Fitting a minibinder to a DUF488 family protein

A surface that mixes leucines and tryptophans with charged side chains and exposed backbone poses a chemical problem: a binder has to cover the greasy parts without stranding polar groups away from water. The target here, a DUF488 family protein from Roseimicrobium, presents such a site to a minibinder of 65 residues.

Target sequence: MIRTKSAAEKPSKQDGVRLYVTRFWPRGHGRDECDAWLPNLAPSEKLLRAFLSDKITWAAFSKEYKKEMTKGYGDEGEKNTHMRNSGQKHALKLLKLLAKGQTVTLICSCAPDEKHCHRHLLQALLED

Starting binder: DDISEDELVEILAVLYRNRIYYYKNYGGGDSGFFPPEDFVAFIIRQIVSDPDEAARIFERVLSHN

Co-folded model of the target and the binder:
């Protein structure tokens, strides 16, 4: 099963495997708050900036994010940029496998009530 | 829908290379203790129940070309 949470929400044993899918590690949070950090499942920096600066709608962001996760955003990268952040398809395949055997919780730093967050798009891709 | 060992090793090796890179460039100050081998070990333990097989597969991932 795939769940989503904000980093601001209290951890629970029902979360199962806890995965941070933020582009950067959120300040004020320790490593003991998650089992793993997968920044390659965050939106590319370019896509995130376009959305946060109101250059694109949530609908456009959603479409591009899904492309980034399913097609990747370039060659295998060496840095956390959209051109250098790779392994998205590999991570999706792995997480689908994990979710068959246990609960996996995707964690982002957006507010708990935020509906326009990639954690929900990623949940939908993994449940697809 | 099961994954082969070869495919699991390939997936983890790709993510291990990304984890090393992210750790080096972004894991410094506040979160600089996400060793990439810990990620690999953790994932293998979720999928592979036999500890001897888990250790063998872990070694395959870290030595993957």

All structures are computed, and every change in binding is a prediction rather than a measurement.

The binder's first helix lies against target H90, K93 and L94, its second helix meets target A36, L38 and L98, and the loop between them reaches target W25 and R31. Each variant is made from the best design so far, called the template, and compared with it. Residues belong to the binder unless marked as the target's.

1. D30N changes a first-helix aspartate with no lasting contact, and F39L shrinks a second-helix ring resting on target A36 and L38. The variant ranks about level, so the template stays. N30 meets target W25 and L39 keeps target L38, suggesting that a smaller hydrophobe can serve at 39.

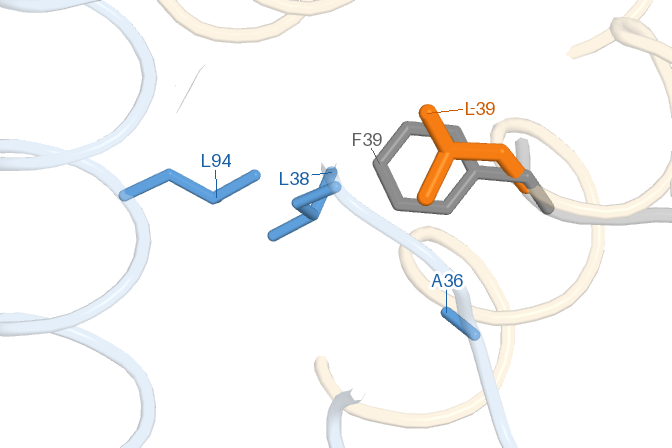
F39L beside target A36, L38 and L94, with the old side chain in gray, the new one in orange and target residues in blue. Only one of the repeated predictions is pictured each time, with dashes for its possible hydrogen bonds; the discussion ignores those that don't recur across predictions.

2. L15F enlarges a first-helix leucine lying against target G87 and A91, while D30R reverses a charge that has no partner. The pair is computed to be unfavorable. F15 touches target L38, A91 and L94, R30 stays free, and Y26 loses target F24. The ring may be too bulky for the helix to sit as before.

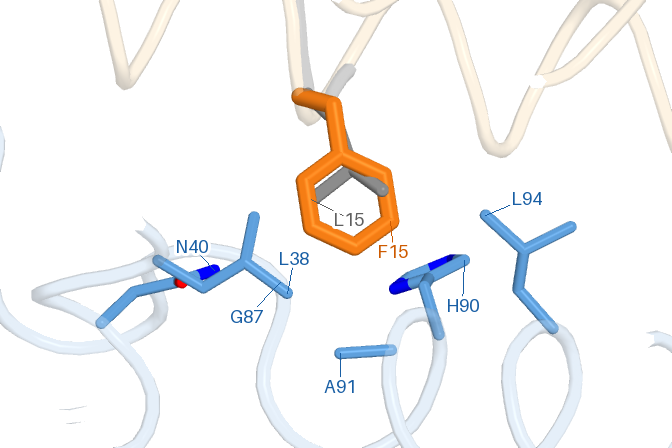
L15F among target L38, G87, A91 and L94.

3. I3V trims a residue near the N terminus that touches target L97, and I43M replaces a second-helix contact with target L94. This variant ranks better and becomes the template. V3 keeps its partner, M43 spans target L94 and L98, and L12 and L15 gain target L94 and H90, respectively. Flexible methionine may fit the leucines more closely, though neither mutation is tested alone.

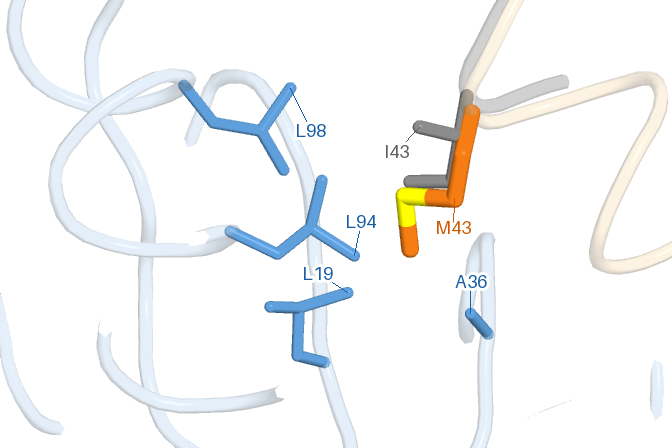
I43M near target L19, A36, L94 and L98.

4. Y26F removes a hydroxyl beside target R84, F33Y adds one to a loop ring on target W25 and R31, and F39N replaces the ring on target A36 and L38. Together they are predicted to impair binding. F26 loses contact and Y33 only grazes target R31. N39 keeps target A36 and hydrogen bonds to the backbone of target W37, which probably does not repay the lost packing.

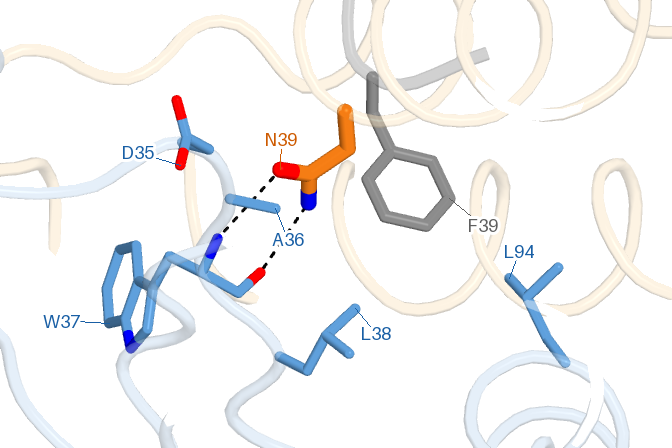
F39N next to target A36, W37 and L38.

5. R19I replaces a first-helix arginine bonded to the backbone of target W37, D30L alters a faint contact with target W25 and W37, and I47W enlarges a residue on target L97 and L98. The computed effect is neutral. I19 meets target L38, L30 meets target W25, and W47 adds target L94. Y23 now bonds to the backbone of target W37, perhaps standing in for the arginine.

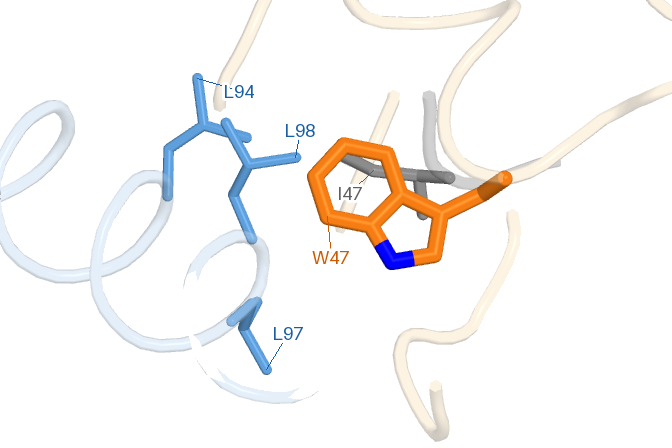
I47W alongside target L94, L97 and L98.

6. D30F puts a ring where aspartate skims target W25 and W37, while F34N takes one from a loop position against target W25, R31, C34 and W37. The ranking hardly moves. F30 covers both tryptophans and N34 bonds to the backbone of target D35, so one ring may be compensating for the other.

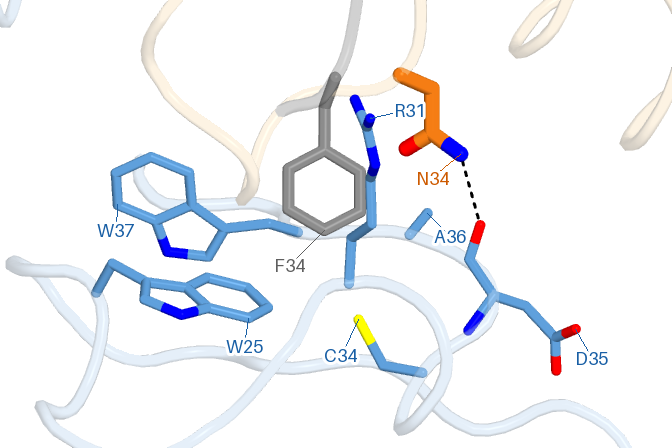
F34N with target W25, R31, D35 and W37.

7. L12E puts a charge on a first-helix position touching target L94, Y26V shortens the residue on target R84, and F33Y alters the ring on target W25 and R31. The variant ranks far worse. E12 has no stable partner, V26 meets target W37, and Y33 scarcely reaches target R31, while L15, N18 and R19 also lose contacts. Carboxylate beside a leucine patch is a plausible cause, but all three mutations could contribute.

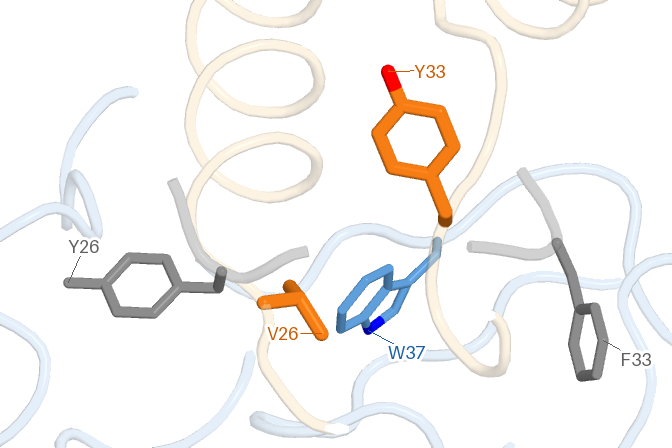
Y26V and F33Y near target W37, with the old binder laid onto the new pose.

8. Y26F takes the hydroxyl from the ring on target R84, and F39Y adds one to the ring on target A36 and L38. The result is inferior by the score. F26 only brushes target W37, and Y39 keeps target A36 but loses target L38. Position 39 may dislike polar groups, although both polar replacements come with Y26F, which could itself be responsible.

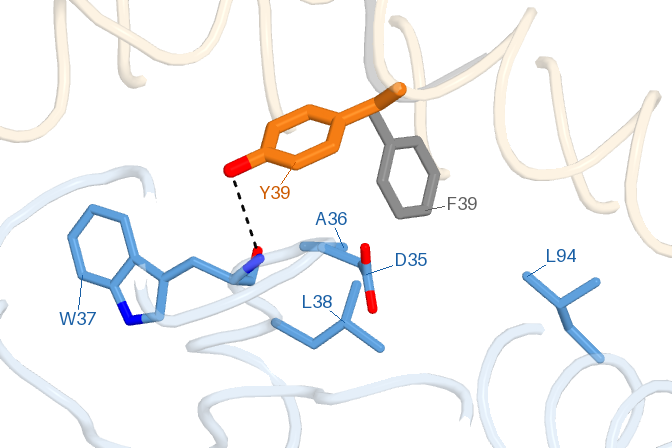
F39Y beside target A36, L38 and L94.

9. R17G removes a first-helix side chain with no regular partner, R19V replaces the arginine bonded to target W37, and M43L changes the methionine on target L94 and L98. The combination is computed to be unfavorable. G17 makes no contact, V19 skims target W37 and L38, and L43 retains only target L94. Reduced packing may matter, as may the poor helix-forming tendencies of glycine and valine.

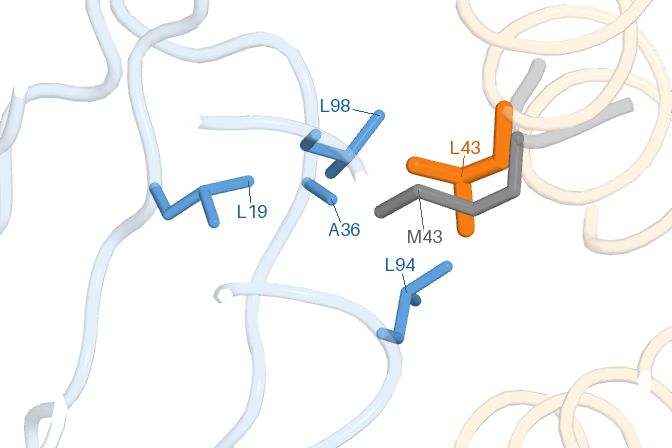
M43L near target L19, A36, L94 and L98.

10. R17H and S31Y change residues without lasting contacts, and M43S shortens the methionine on target L94 and L98. Predicted binding is about unchanged. H17 stays free, Y31 lies on target W37 and P39, and S43 keeps target L94, which F39 now also touches. These gains may offset the loss of methionine.

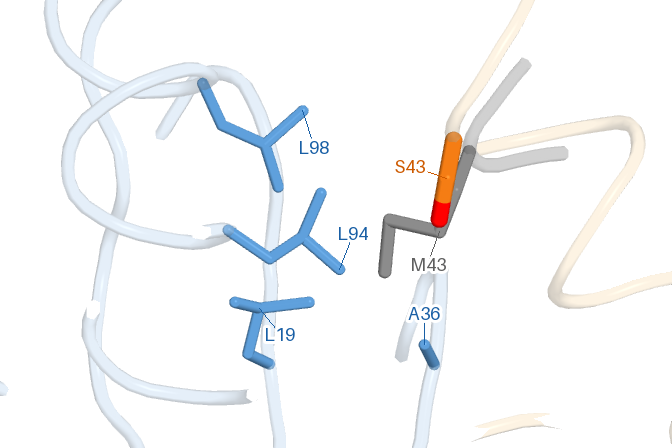
M43S with target L19, A36, L94 and L98.

11. E10L replaces a glutamate that grazes target H90, and N18T replaces a hydrogen-bond partner of target S86, both in the first helix. The variant ranks alongside the template. L10 has no firm contact and T18 only brushes target N40 and S86. Either the hydrogen bond is worth little, or new contacts from Y21 and Y23 make up for it.

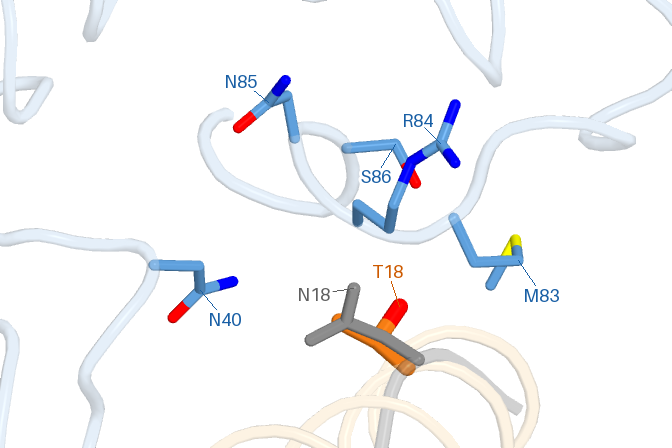
N18T near target N40, R84 and S86.

12. R19Q removes the charge from the residue bonded to the backbone of target W37, while S31G and G32R change loop positions with no settled partners. The variant is superior by the score, and all three mutations are carried forward. Q19 keeps the bond, G31 skims target R31, R32 lies against target W25, and Y21 gains a hydrogen bond to target N80. Moving the glycine may let the loop settle differently, but the credit cannot be divided.

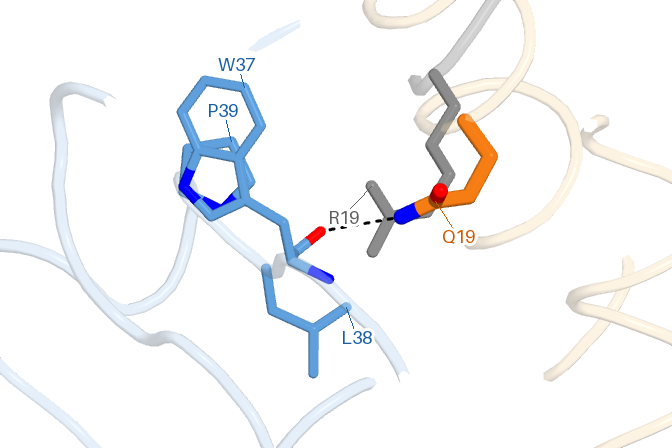
R19Q beside target W37, L38 and P39.

13. G29P stiffens a noncontacting position late in the first helix, and F34D replaces a ring that now rests on target C34 and D35. The pair is computed to be neutral. P29 stays clear of the target, while D34 forms a salt bridge with target R31 and F33 loses its backbone bond to that arginine. This looks like an even trade.

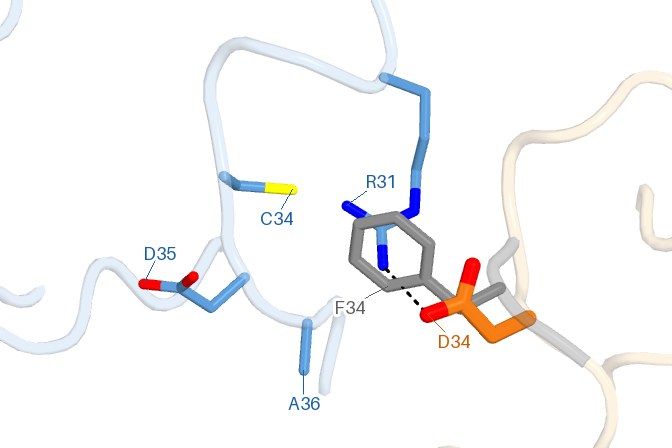
F34D next to target R31, C34 and D35.

14. D30H changes an unengaged aspartate, and I47V trims a second-helix residue on target L98. There is no clear change in rank. H30 finds no partner, while V47 touches target L97 and L98. With tryptophan also tolerated earlier, position 47 seems to accept hydrophobes of very different sizes.

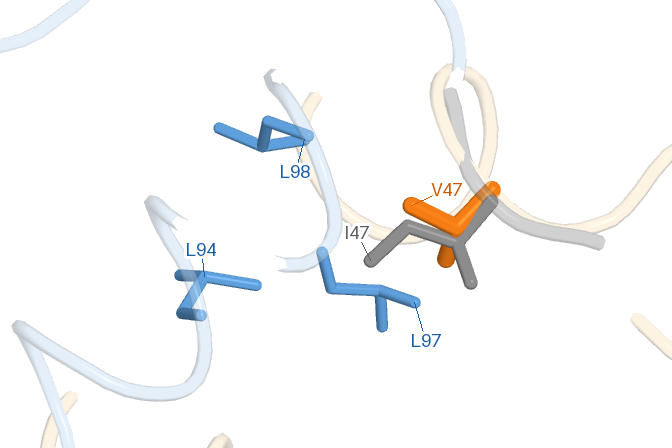
I47V alongside target L94, L97 and L98.

15. Y21A removes a ring on target N80 and H82, G29P changes a free glycine, and F33L replaces a residue that touches target W37 and bonds through its backbone to target R31. Predicted binding holds steady. A21 grazes target H82, P29 remains free, and L33 covers target W25 and W37. New bonds from N18 and N25 to the target's backbone may balance the losses.

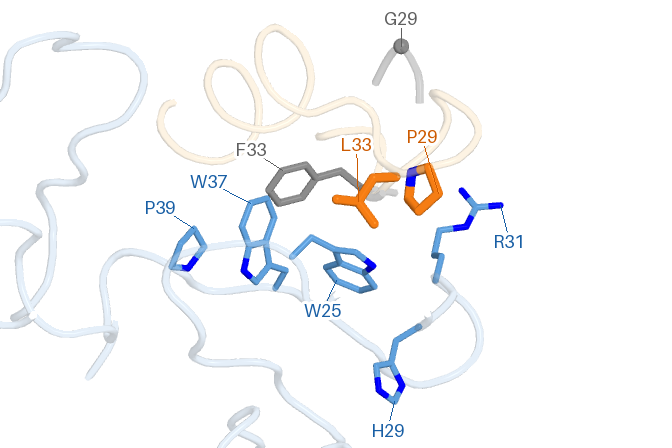
F33L and G29P with target W25, R31 and W37.

16. L15K puts a charge at a position surrounded by target G87, H90, A91 and L94, and Y21Q replaces the ring on target N80 and H82. The variant is predicted to impair binding severely. K15 keeps only target A91 and L94, and Q21 shifts to target R84. Since losing the Y21 ring is tolerated in variant 15, the likelier cause is the cost of burying lysine's charge.

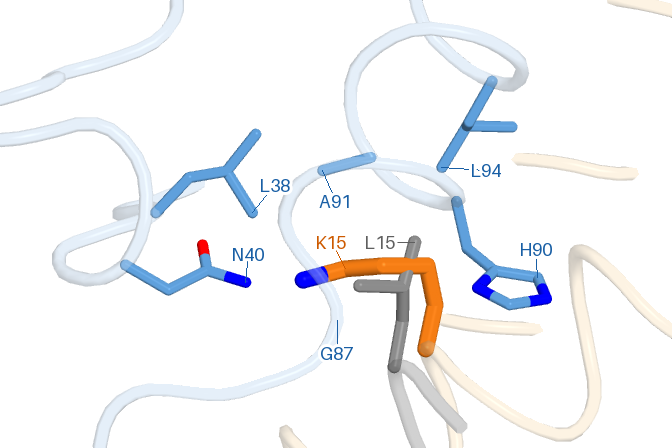
L15K among target G87, H90, A91 and L94.

17. V14Y enlarges a first-helix valine on target H90, and F34Y adds a hydroxyl to the ring on target C34 and D35. This variant ranks worse. Y14 adds contacts with target S86 and G87, including a hydrogen bond to the serine, and Y34 bonds to the backbone of target C34. However, Q19 and Y21 lose their hydrogen bonds, perhaps because the bulky Y14 displaces the helix.

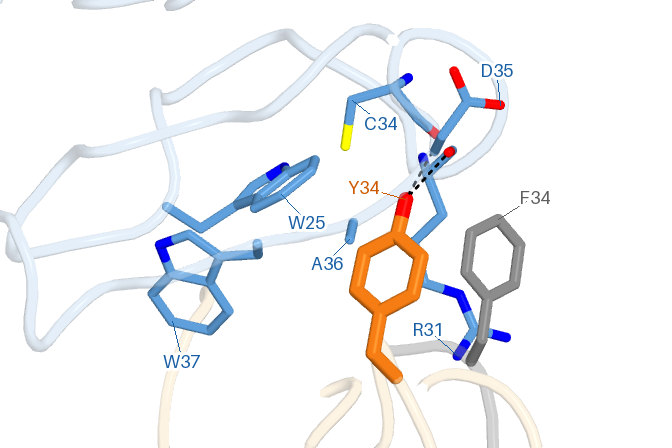
F34Y near target C34, D35 and A36.

18. D1N neutralizes the salt-bridge partner of target K100, R32W replaces the arginine on target W25, and F34Y alters the ring on target C34 and D35. The result is level with the template by the score. N1 bonds through its backbone to target K100, W32 stays on target W25, and Y34 bonds to the backbone of target C34 and D35. F34Y appears tolerable, which points toward V14Y as the liability in variant 17.

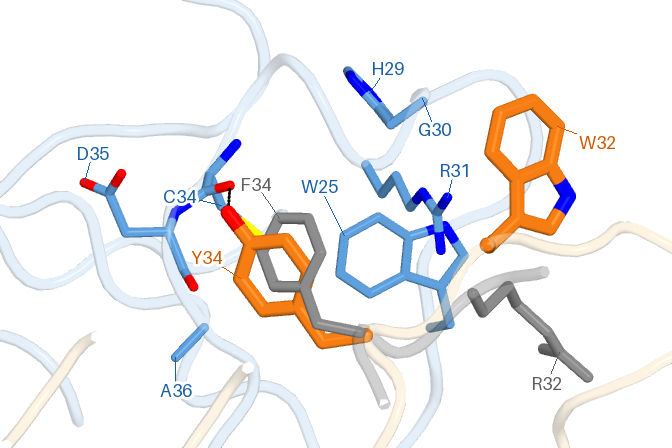
F34Y and R32W with target W25, R31, C34 and D35.

The best design overall is variant 12, which carries I3V, R19Q, S31G, G32R and I43M. It ranks better than the start, and its interface is predicted with confidence.

Final binder: DDVSEDELVEILAVLYRNQIYYYKNYGGGDGRFFPPEDFVAFMIRQIVSDPDEAARIFERVLSHN

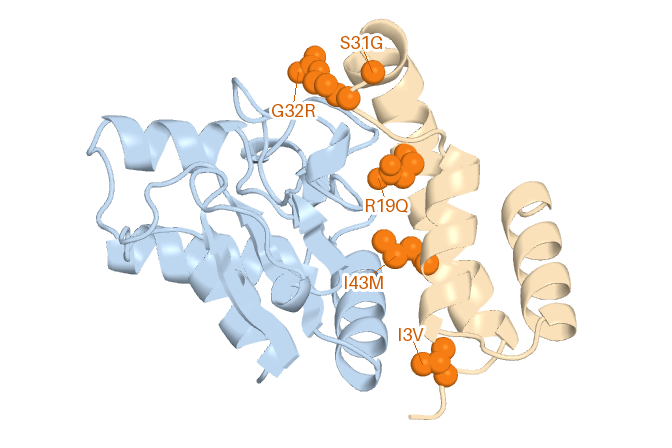
The final complex, with the target in pale blue, the binder in pale orange and side chains that differ from the start as orange spheres.

The predictions favor a nonpolar face against the target helix that bears H90, A91, L94, L97 and L98. The binder supplies it with V3, I11, L12, V14, L15, M43 and I47, while D1 and E7 pair with target K100 and K93. Leucine is favored at 12 and 15, and a compact side chain at 14. Methionine appears to suit 43 without being indispensable, and phenylalanine or leucine suits 39, against target L38.

Elsewhere, the favored design hydrogen bonds to the backbone of target W37 through Q19, keeps tyrosine at 26, and covers target W25 with a large side chain at 32. Positions 30, 34 and 47 accept varied replacements with no predicted gain. The clearest thing to avoid is charge at 12 or 15, which accompanies the largest predicted losses. Rings at 14 or 15 and polar groups at 39 also appear only in variants that rank worse, though always alongside other mutations.